# Fitting a nanobody to a PqqD family protein

The surface this nanobody covers spans helices, short strands and loops, mixing nonpolar patches with charged side chains, mostly acidic. It belongs to an HPr-rel-A system PqqD family protein from Sphingomonadaceae. All structures and binding effects here come from computation rather than measurement.

Target: MTTPTYSTDFPQSCRTHPIDGMTLVFHRPSGTTHFLDSPVPEMLALLADRPMDAARLTAALCARLALREDEEARAVVEARLAELVGVGLVQAR

Starting nanobody: QLQLVESGGGLVQAGGSMRLSCAASRNIRRMNVGWHRQAPGKQRELVAKIFFSRTDYADSVKGRFTISRDNTKNTVYLQMNSLKVEDTAVYYCAATPASGLIYYWGQGTQVTVSS

Backbone model:
């Protein structure tokens, strides 16, 4: 049984603007606008570099942010991936 | 759905200290929580934020301000030391829940630093 591999067309599919310590993102294909803050921009940057499943993404994110790789970090990553897939910023395959 | 209430603002002399509190109506363990400020006629700016063990600060406050969190009280603090007149602003608490795409804001608390 395989787990999903996640990918993104970020930043090519988007226009971005830093605002107030957040990132305002206009997603061109859907015409929607989002406010992003850590850890979402870091997750998108990692997925833009290469597609990953949730486990590898959690490990890479925790390494980037100097966080303990544990169940709490994994839960955050999975919740954010579900939302990002739901709005079309990330694809699951 | 999430309520944030700031407290602790007021008048303080330059060089003084003040601690702001942001009480949340839900558990904040997995949230990105930050303090922002807006001075008259200026754009609102990030001051400090905390996510798990990671903290980030605006350059203008590094070494003077400390963000911290008490998960048992669902409260985030901003300890402000060596205050300057330039720190005068309305300070807002903001948080994103685990979903990450919606921001919640408090009402703001005024901090006034007099010379």
């Amino acid at each position: 049984m395989t787990t999903p591999t996640y990918s993104t067309d970020f930043p090519q599919s988007c226009r971005t603007h830093p605002i107030d310590g957040m990132t305002l993102v206009f997603h061109r294909p859907s015409g929607t606008t989002h406010f992003l803050d850590s850890p979402v921009p870091e997750m998108l940057a990692l997925l833009a570099d290469r597609p990953m499943d949730a486990a590898r993404l959690t490990a890479a994110l925790c390494a980037r942010l100097a966080l303990r790789e544990d169940e709490e970090a994994r839960a955050v990553v999975e919740a954010r991936l579900a939302e990002l897939v739901g709005v079309g910023l990330v694809q699951a395959r | 759905q999430l309520q944030l209430v700031e407290s602790g603002g007021g008048l303080v002399q330059a060089g003084g200290s003040m601690r702001l509190s942001c009480a949340a109506s839900r558990n904040i363990r997995r949230m990105n929580v930050g303090w922002h400020r807006q001075a008259p006629g200026k754009q609102r700016e990030l001051v400090a934020k905390i996510f798990f063990s990671r903290t980030d600060y605006a350059d203008s406050v590094k070494g003077r301000f400390t963000i911290s969190r008490d998960n048992t009280k669902n409260t985030v603090y901003l300890q402000m030391n060596s205050l300057k007149v330039e720190d005068t602003a309305v300070y807002y608490c903001a948080a994103t829940p685990a979903s990450g795409l919606i921001y919640y804001w408090g009402q703001g608390t005024q901090v006034t630093v007099s010379s």

Numbering is sequential along each chain, not by an antibody scheme. Residues are the binder's unless marked as the target's. Each step mutates the working design, the best so far, and is compared with it; only improvements carry forward.

## 1. M31->D and S99->H

What do M31->D in CDR1 and S99->H in CDR3 do together?

The pair ranks far better and becomes the working design. Position 31 has no stable target contact before or after, and position 99 only grazes target R80 and E83. Elsewhere, F51 gains target L65 while L101 loses target E83. These contacts neither explain the gain nor single out either mutation.

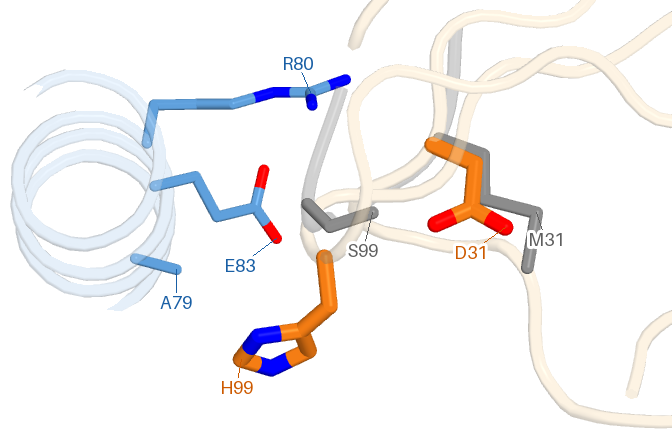
M31->D and S99->H with target A79, R80 and E83, showing old side chains in gray, new ones in orange and target residues in blue. In every panel, a dashed line is a polar contact in that particular model; the text follows the consensus of the predictions, so the two can differ.

## 2. Y103->Q

How does Y103->Q in CDR3 fare?

It ranks worse. Tyrosine lies against target M22, F35 and D37 and hydrogen-bonds to that aspartate; glutamine retains only target M22. The broad ring probably covers this patch better than a slim, polar amide.

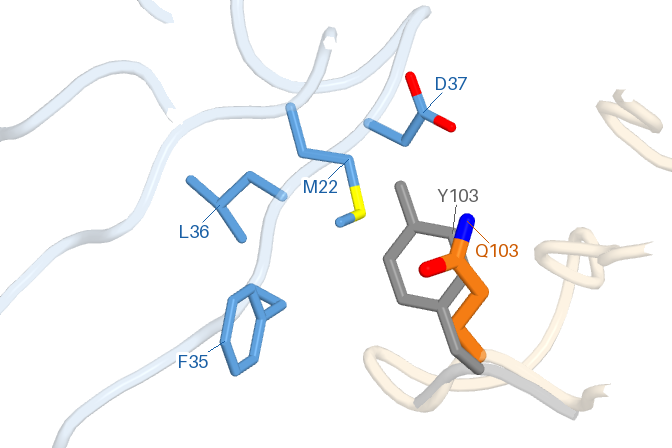
Y103->Q beside target M22, F35 and D37.

## 3. R29->Y

What follows from R29->Y in CDR1?

Predicted binding is about unchanged, so R29 stays. Tyrosine gives up the salt bridge to target E72 but still rests against it, suggesting that this charge pair is dispensable.

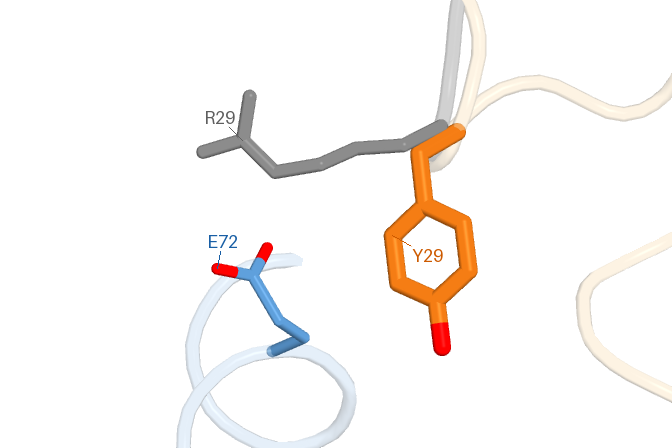
R29->Y beside target E72.

## 4. K49->N and L101->Q

What happens with K49->N in CDR2 and L101->Q in CDR3?

They are predicted to diminish binding greatly, leaving no reliable pose. K49 had a salt bridge to target D37, and L101 sat against target H34, L84 and V87. Either the lost charge or a polar amide in that largely nonpolar patch could be responsible.

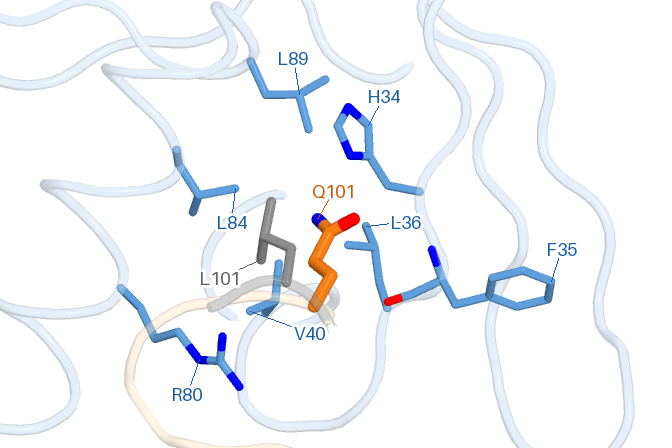
L101->Q, laid onto the earlier pose, near target H34, L36 and L84.

## 5. F51->L and G100->T

Where do F51->L in CDR2 and G100->T in CDR3 leave the design?

It ranks better, and both mutations are kept. Phenylalanine touched target P39, L65, L67 and V76; the smaller leucine meets target S38 and P39. Position 100 keeps its backbone hydrogen bond to target R80 but loses one to target E83. New hydrogen bonds from N32 to target D37 and from the T96 backbone to target R80 may help, though neither mutation can be credited alone.

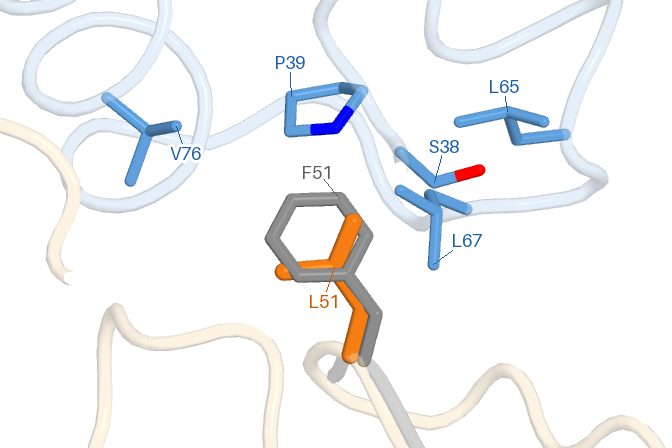
F51->L with target S38, P39, L65, L67 and V76.

## 6. P97->T

What is the effect of P97->T in CDR3?

The variant ranks far worse. Position 97 still bonds through its backbone to target R80, but neighbouring T96 loses its equivalent bond, and H36 and R44 lose packing against target D20. Proline's rigid ring may hold the loop in a useful shape.

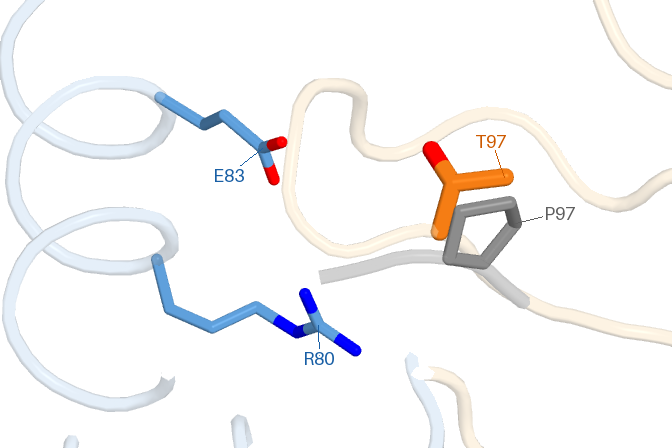
P97->T near target R80 and E83.

## 7. R54->E and T100->G

How do R54->E in CDR2 and the reversal T100->G compare?

They rank far worse, with no dependable placement on the target. R54 had leaned on target L65 and hydrogen-bonded to its backbone, while T100's backbone bonded to target R80. Glutamate may be repelled by the acidic surface, and glycine may loosen CDR3.

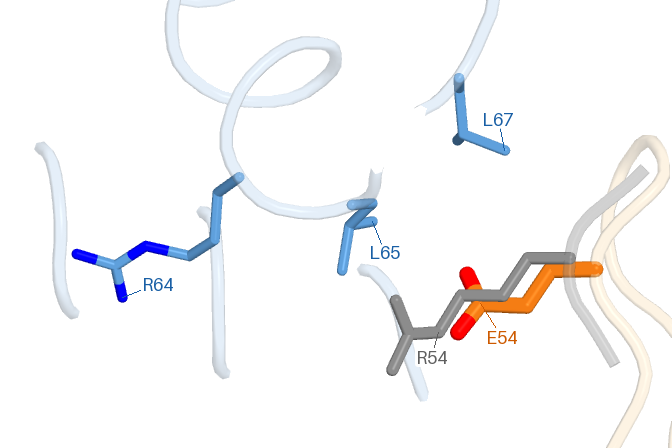
R54->E near target R64, L65 and L67.

## 8. F52->H and T100->W

What comes of F52->H in CDR2 with T100->W?

Predicted binding falls sharply. Histidine keeps phenylalanine's contacts with target L67, E72 and A73 and adds hydrogen bonds to target D70 and the target's R68 backbone, but loses target V76. Tryptophan trades the backbone bond to target R80 for packing against target F35, L36 and V40. The pose shifts and the framework's hold on target D20 loosens, which may outweigh the new contacts.

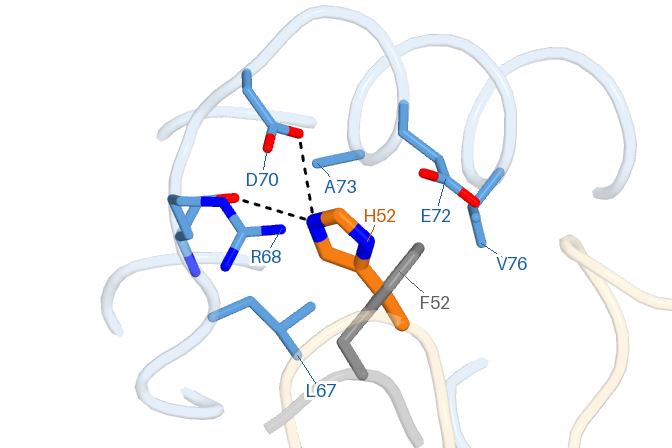
F52->H among target L67, R68, D70 and V76.

## 9. L101->I and Y103->R

How does the design respond to L101->I and Y103->R?

It ranks far worse. Isoleucine keeps target H34, L36 and E83 but misses target L84 and V87. Arginine forms a salt bridge with target D37 yet loses the ring's contact with target F35. Shape seems to matter more here than an added charge pair.

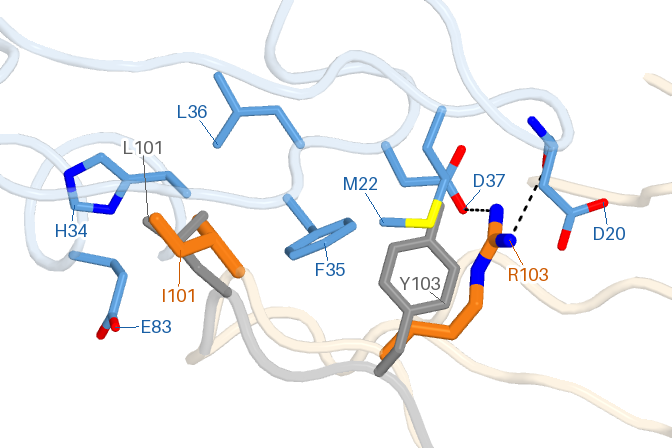
L101->I and Y103->R with target M22, H34, F35 and D37.

## 10. R30->Y

What does R30->Y in CDR1 do?

This mutation is predicted to diminish binding severely, and no convincing complex emerges. Arginine had paired with target E72 while lying against target V76. Its positive tip and long aliphatic stem probably suit that mixed surface better than a neutral ring.

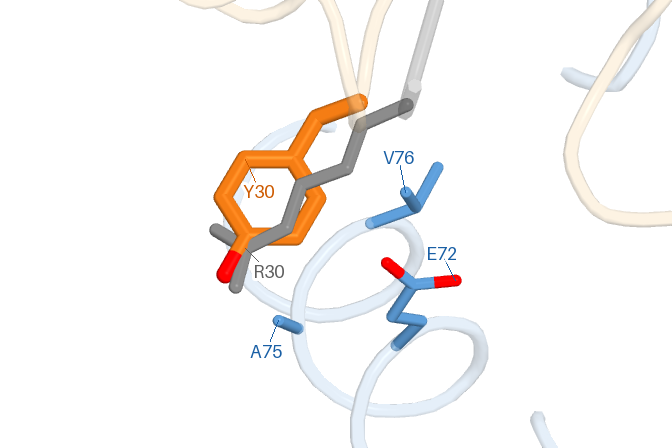
R30->Y near target E72, A75 and V76.

## 11. R29->G and A98->G

What if R29->G and A98->G place glycines in CDR1 and CDR3?

The result ranks far worse, and its pose is uncertain. R29 had bridged to target E72; A98 touched target V76 and bonded through its backbone to target R80. Since step 3 tolerates losing that bridge, lost packing or extra flexibility seems the likelier cause.

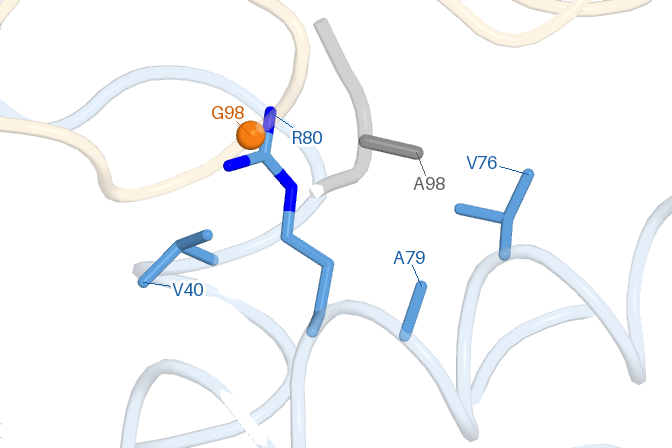
A98->G, overlaid on the earlier pose, with target V76 and R80.

## 12. R30->P and L101->Y

How does R30->P fare alongside L101->Y?

Far worse is how they rank, with no clear binding mode. Proline cannot reproduce the salt bridge to target E72, and tyrosine may crowd leucine's place among target H34, L36, L84 and V87. Their separate effects are unknown.

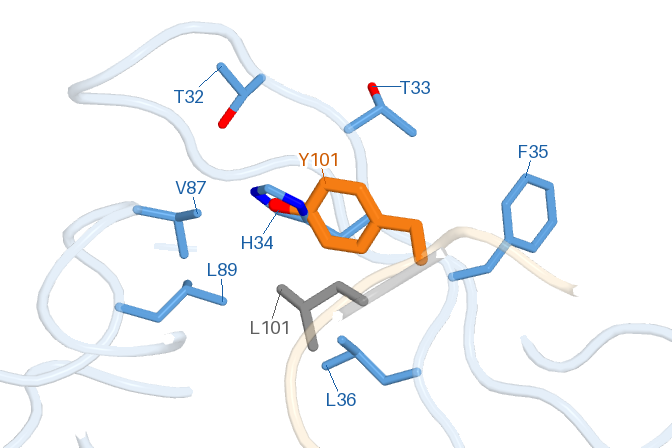
L101->Y, placed on the earlier pose, near target H34, L36 and V87.

## 13. T96->N and H99->V

What do T96->N and H99->V in CDR3 change?

The ranking holds about level, and neither is kept. Asparagine preserves threonine's hydrogen bonding to target R80, while valine, like histidine, merely brushes target A79 and E83. Such similar contacts plausibly explain the tie.

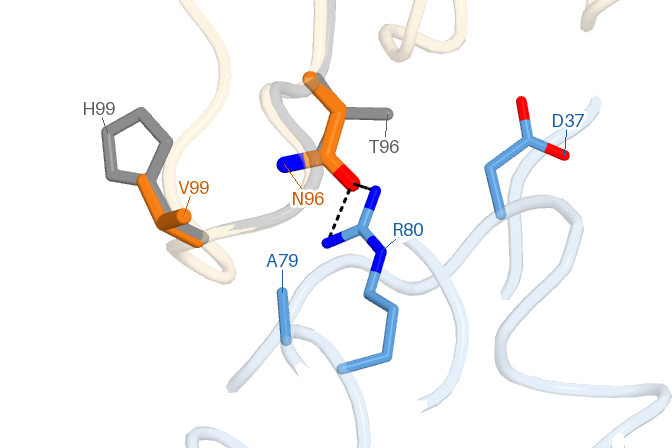
T96->N and H99->V with target D37, A79 and R80.

## 14. R29->H and F52->R

Where does R29->H with F52->R rank?

It ranks far worse and lacks a trustworthy pose. Mostly neutral histidine replaces a salt-bridge partner of target E72, and arginine brings charge where phenylalanine met target L67, A73 and V76. The latter looks more costly, but is not tested alone.

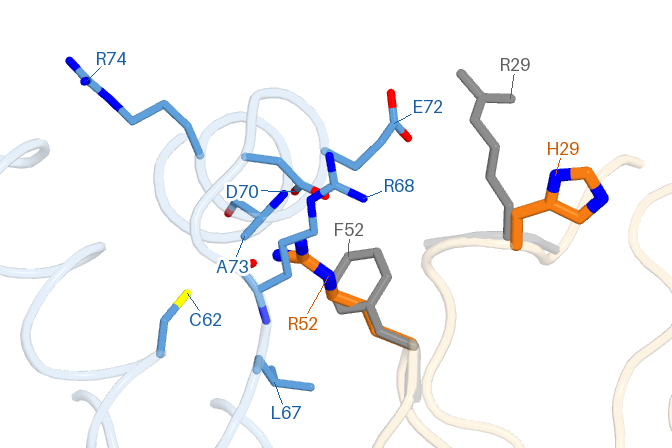
R29->H and F52->R, laid onto the earlier pose, with target L67, E72 and A73.

## 15. R30->Y and T96->W

What happens when R30->Y is paired with T96->W?

Predicted binding drops steeply, and the complex is poorly defined. R30 had bridged to target E72, and T96 hydrogen-bonded to target R80. R30->Y alone does similar damage in step 10, so this says little about tryptophan.

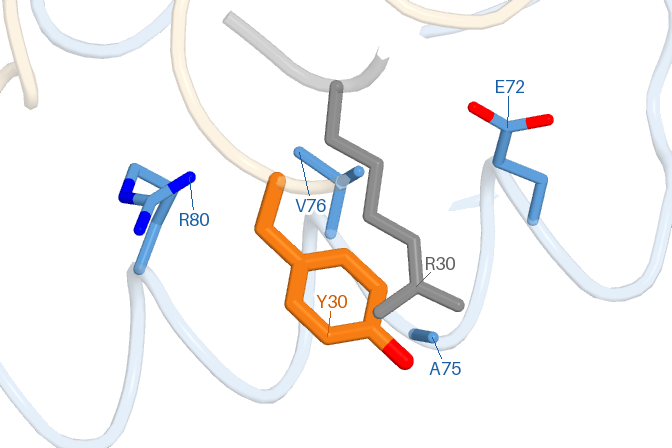
R30->Y with target E72, V76 and R80.

## 16. L51->K

How does L51->K affect the design?

It ranks far worse, with no settled pose. Leucine had nestled against target S38 and P39. Lysine would probably pay to shed water from its charge at a site that accepts both leucine and phenylalanine.

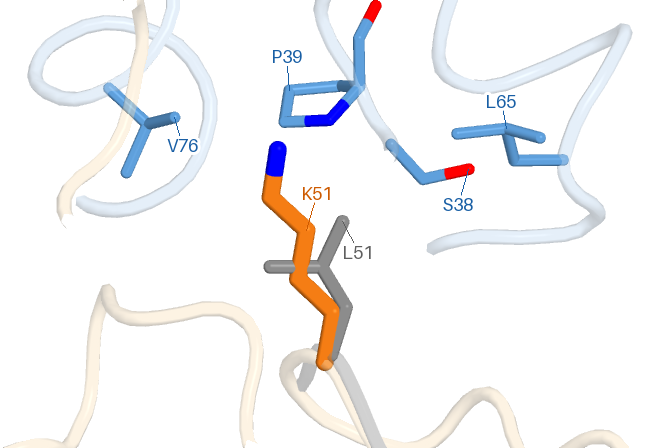
L51->K, overlaid on the earlier pose, beside target S38 and P39.

## 17. R29->H and K49->H

What results from R29->H and K49->H?

Together they are predicted to diminish binding greatly, and the binder cannot be placed reliably. Histidine is shorter and usually uncharged, a poor substitute in the salt bridges to target E72 and D37. Steps 3 and 4 point toward K49 as the greater loss, without isolating it.

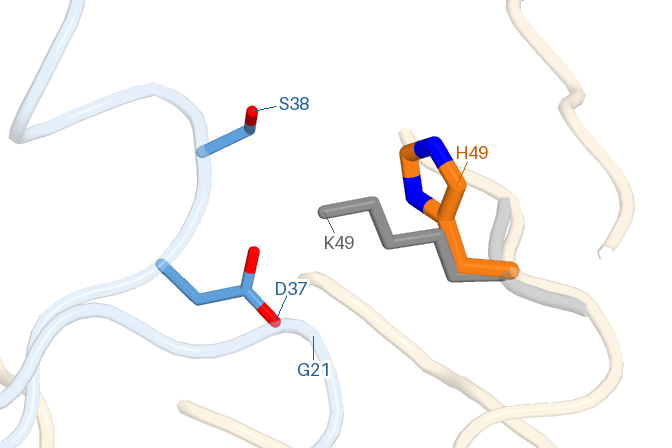
K49->H, placed on the earlier pose, near target G21, D37 and S38.

## 18. R54->Y

What is the effect of R54->Y?

It is predicted to boost binding and joins the working design. Tyrosine gives up arginine's hydrogen bond to the backbone of target L65 but lies across both target L65 and L67. An aromatic face likely suits these leucines better than a charged group.

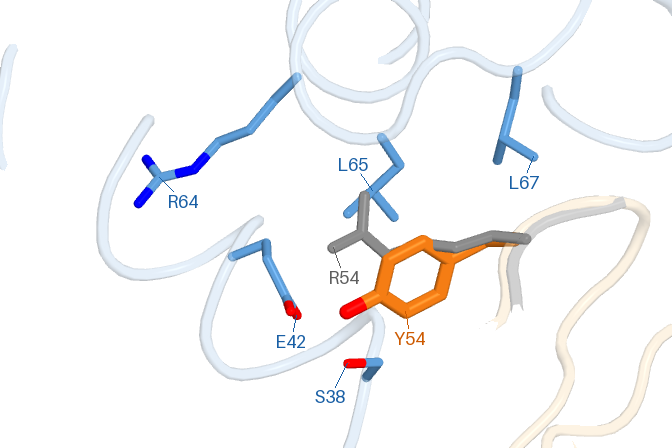
R54->Y beside target L65 and L67.

## 19. F52->Y

How does F52->Y fare?

The variant ranks far worse, and no credible pose remains. Phenylalanine had fitted among target L67, E72, A73 and V76. Tyrosine adds only a hydroxyl, suggesting that this spot is too tight or too nonpolar for it.

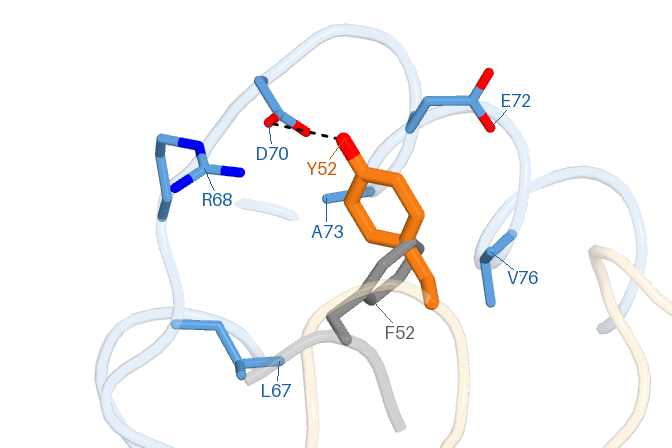
F52->Y among target L67, E72, A73 and V76.

## What this target wants

The best design comes from step 18. It carries M31->D, F51->L, R54->Y, S99->H and G100->T, and ranks far better than the start.

Final nanobody: QLQLVESGGGLVQAGGSMRLSCAASRNIRRDNVGWHRQAPGKQRELVAKILFSYTDYADSVKGRFTISRDNTKNTVYLQMNSLKVEDTAVYYCAATPAHTLIYYWGQGTQVTVSS

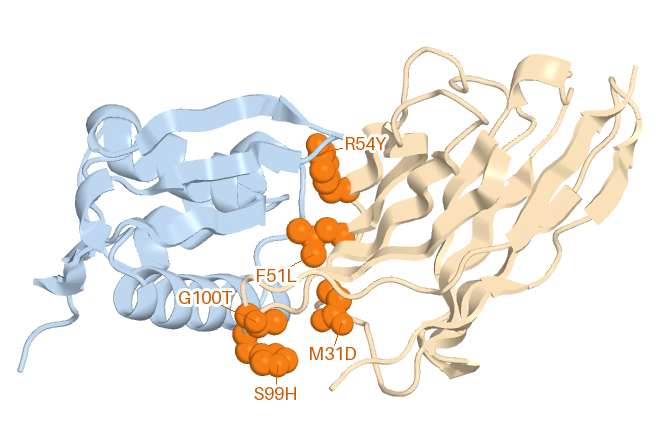
The final complex, with the target pale blue, the binder pale orange and side chains that differ from the start as orange spheres.

The predictions favor closely fitted nonpolar and aromatic side chains: L51 on target P39, F52 against target L67, A73 and V76, Y54 across target L65 and L67, L101 reaching target L84 and V87, and Y103 over target M22, F35 and D37.

Around these, they favor positive partners for the target's acids, most clearly R30 for target E72 and probably K49 for target D37. Framework H36 and R44 hold target D20, though neither is varied. CDR3 presents its backbone to target R80, apparently helped by proline at 97. Positions 29, 96 and 99 allow some substitution.

The predictions argue against positive charge at 51, a hydroxyl at 52, and losing R30, P97 or the ring at 103. Less certainly, because the evidence comes from paired mutations, they also disfavor an acid at 54 and replacing leucine at 101.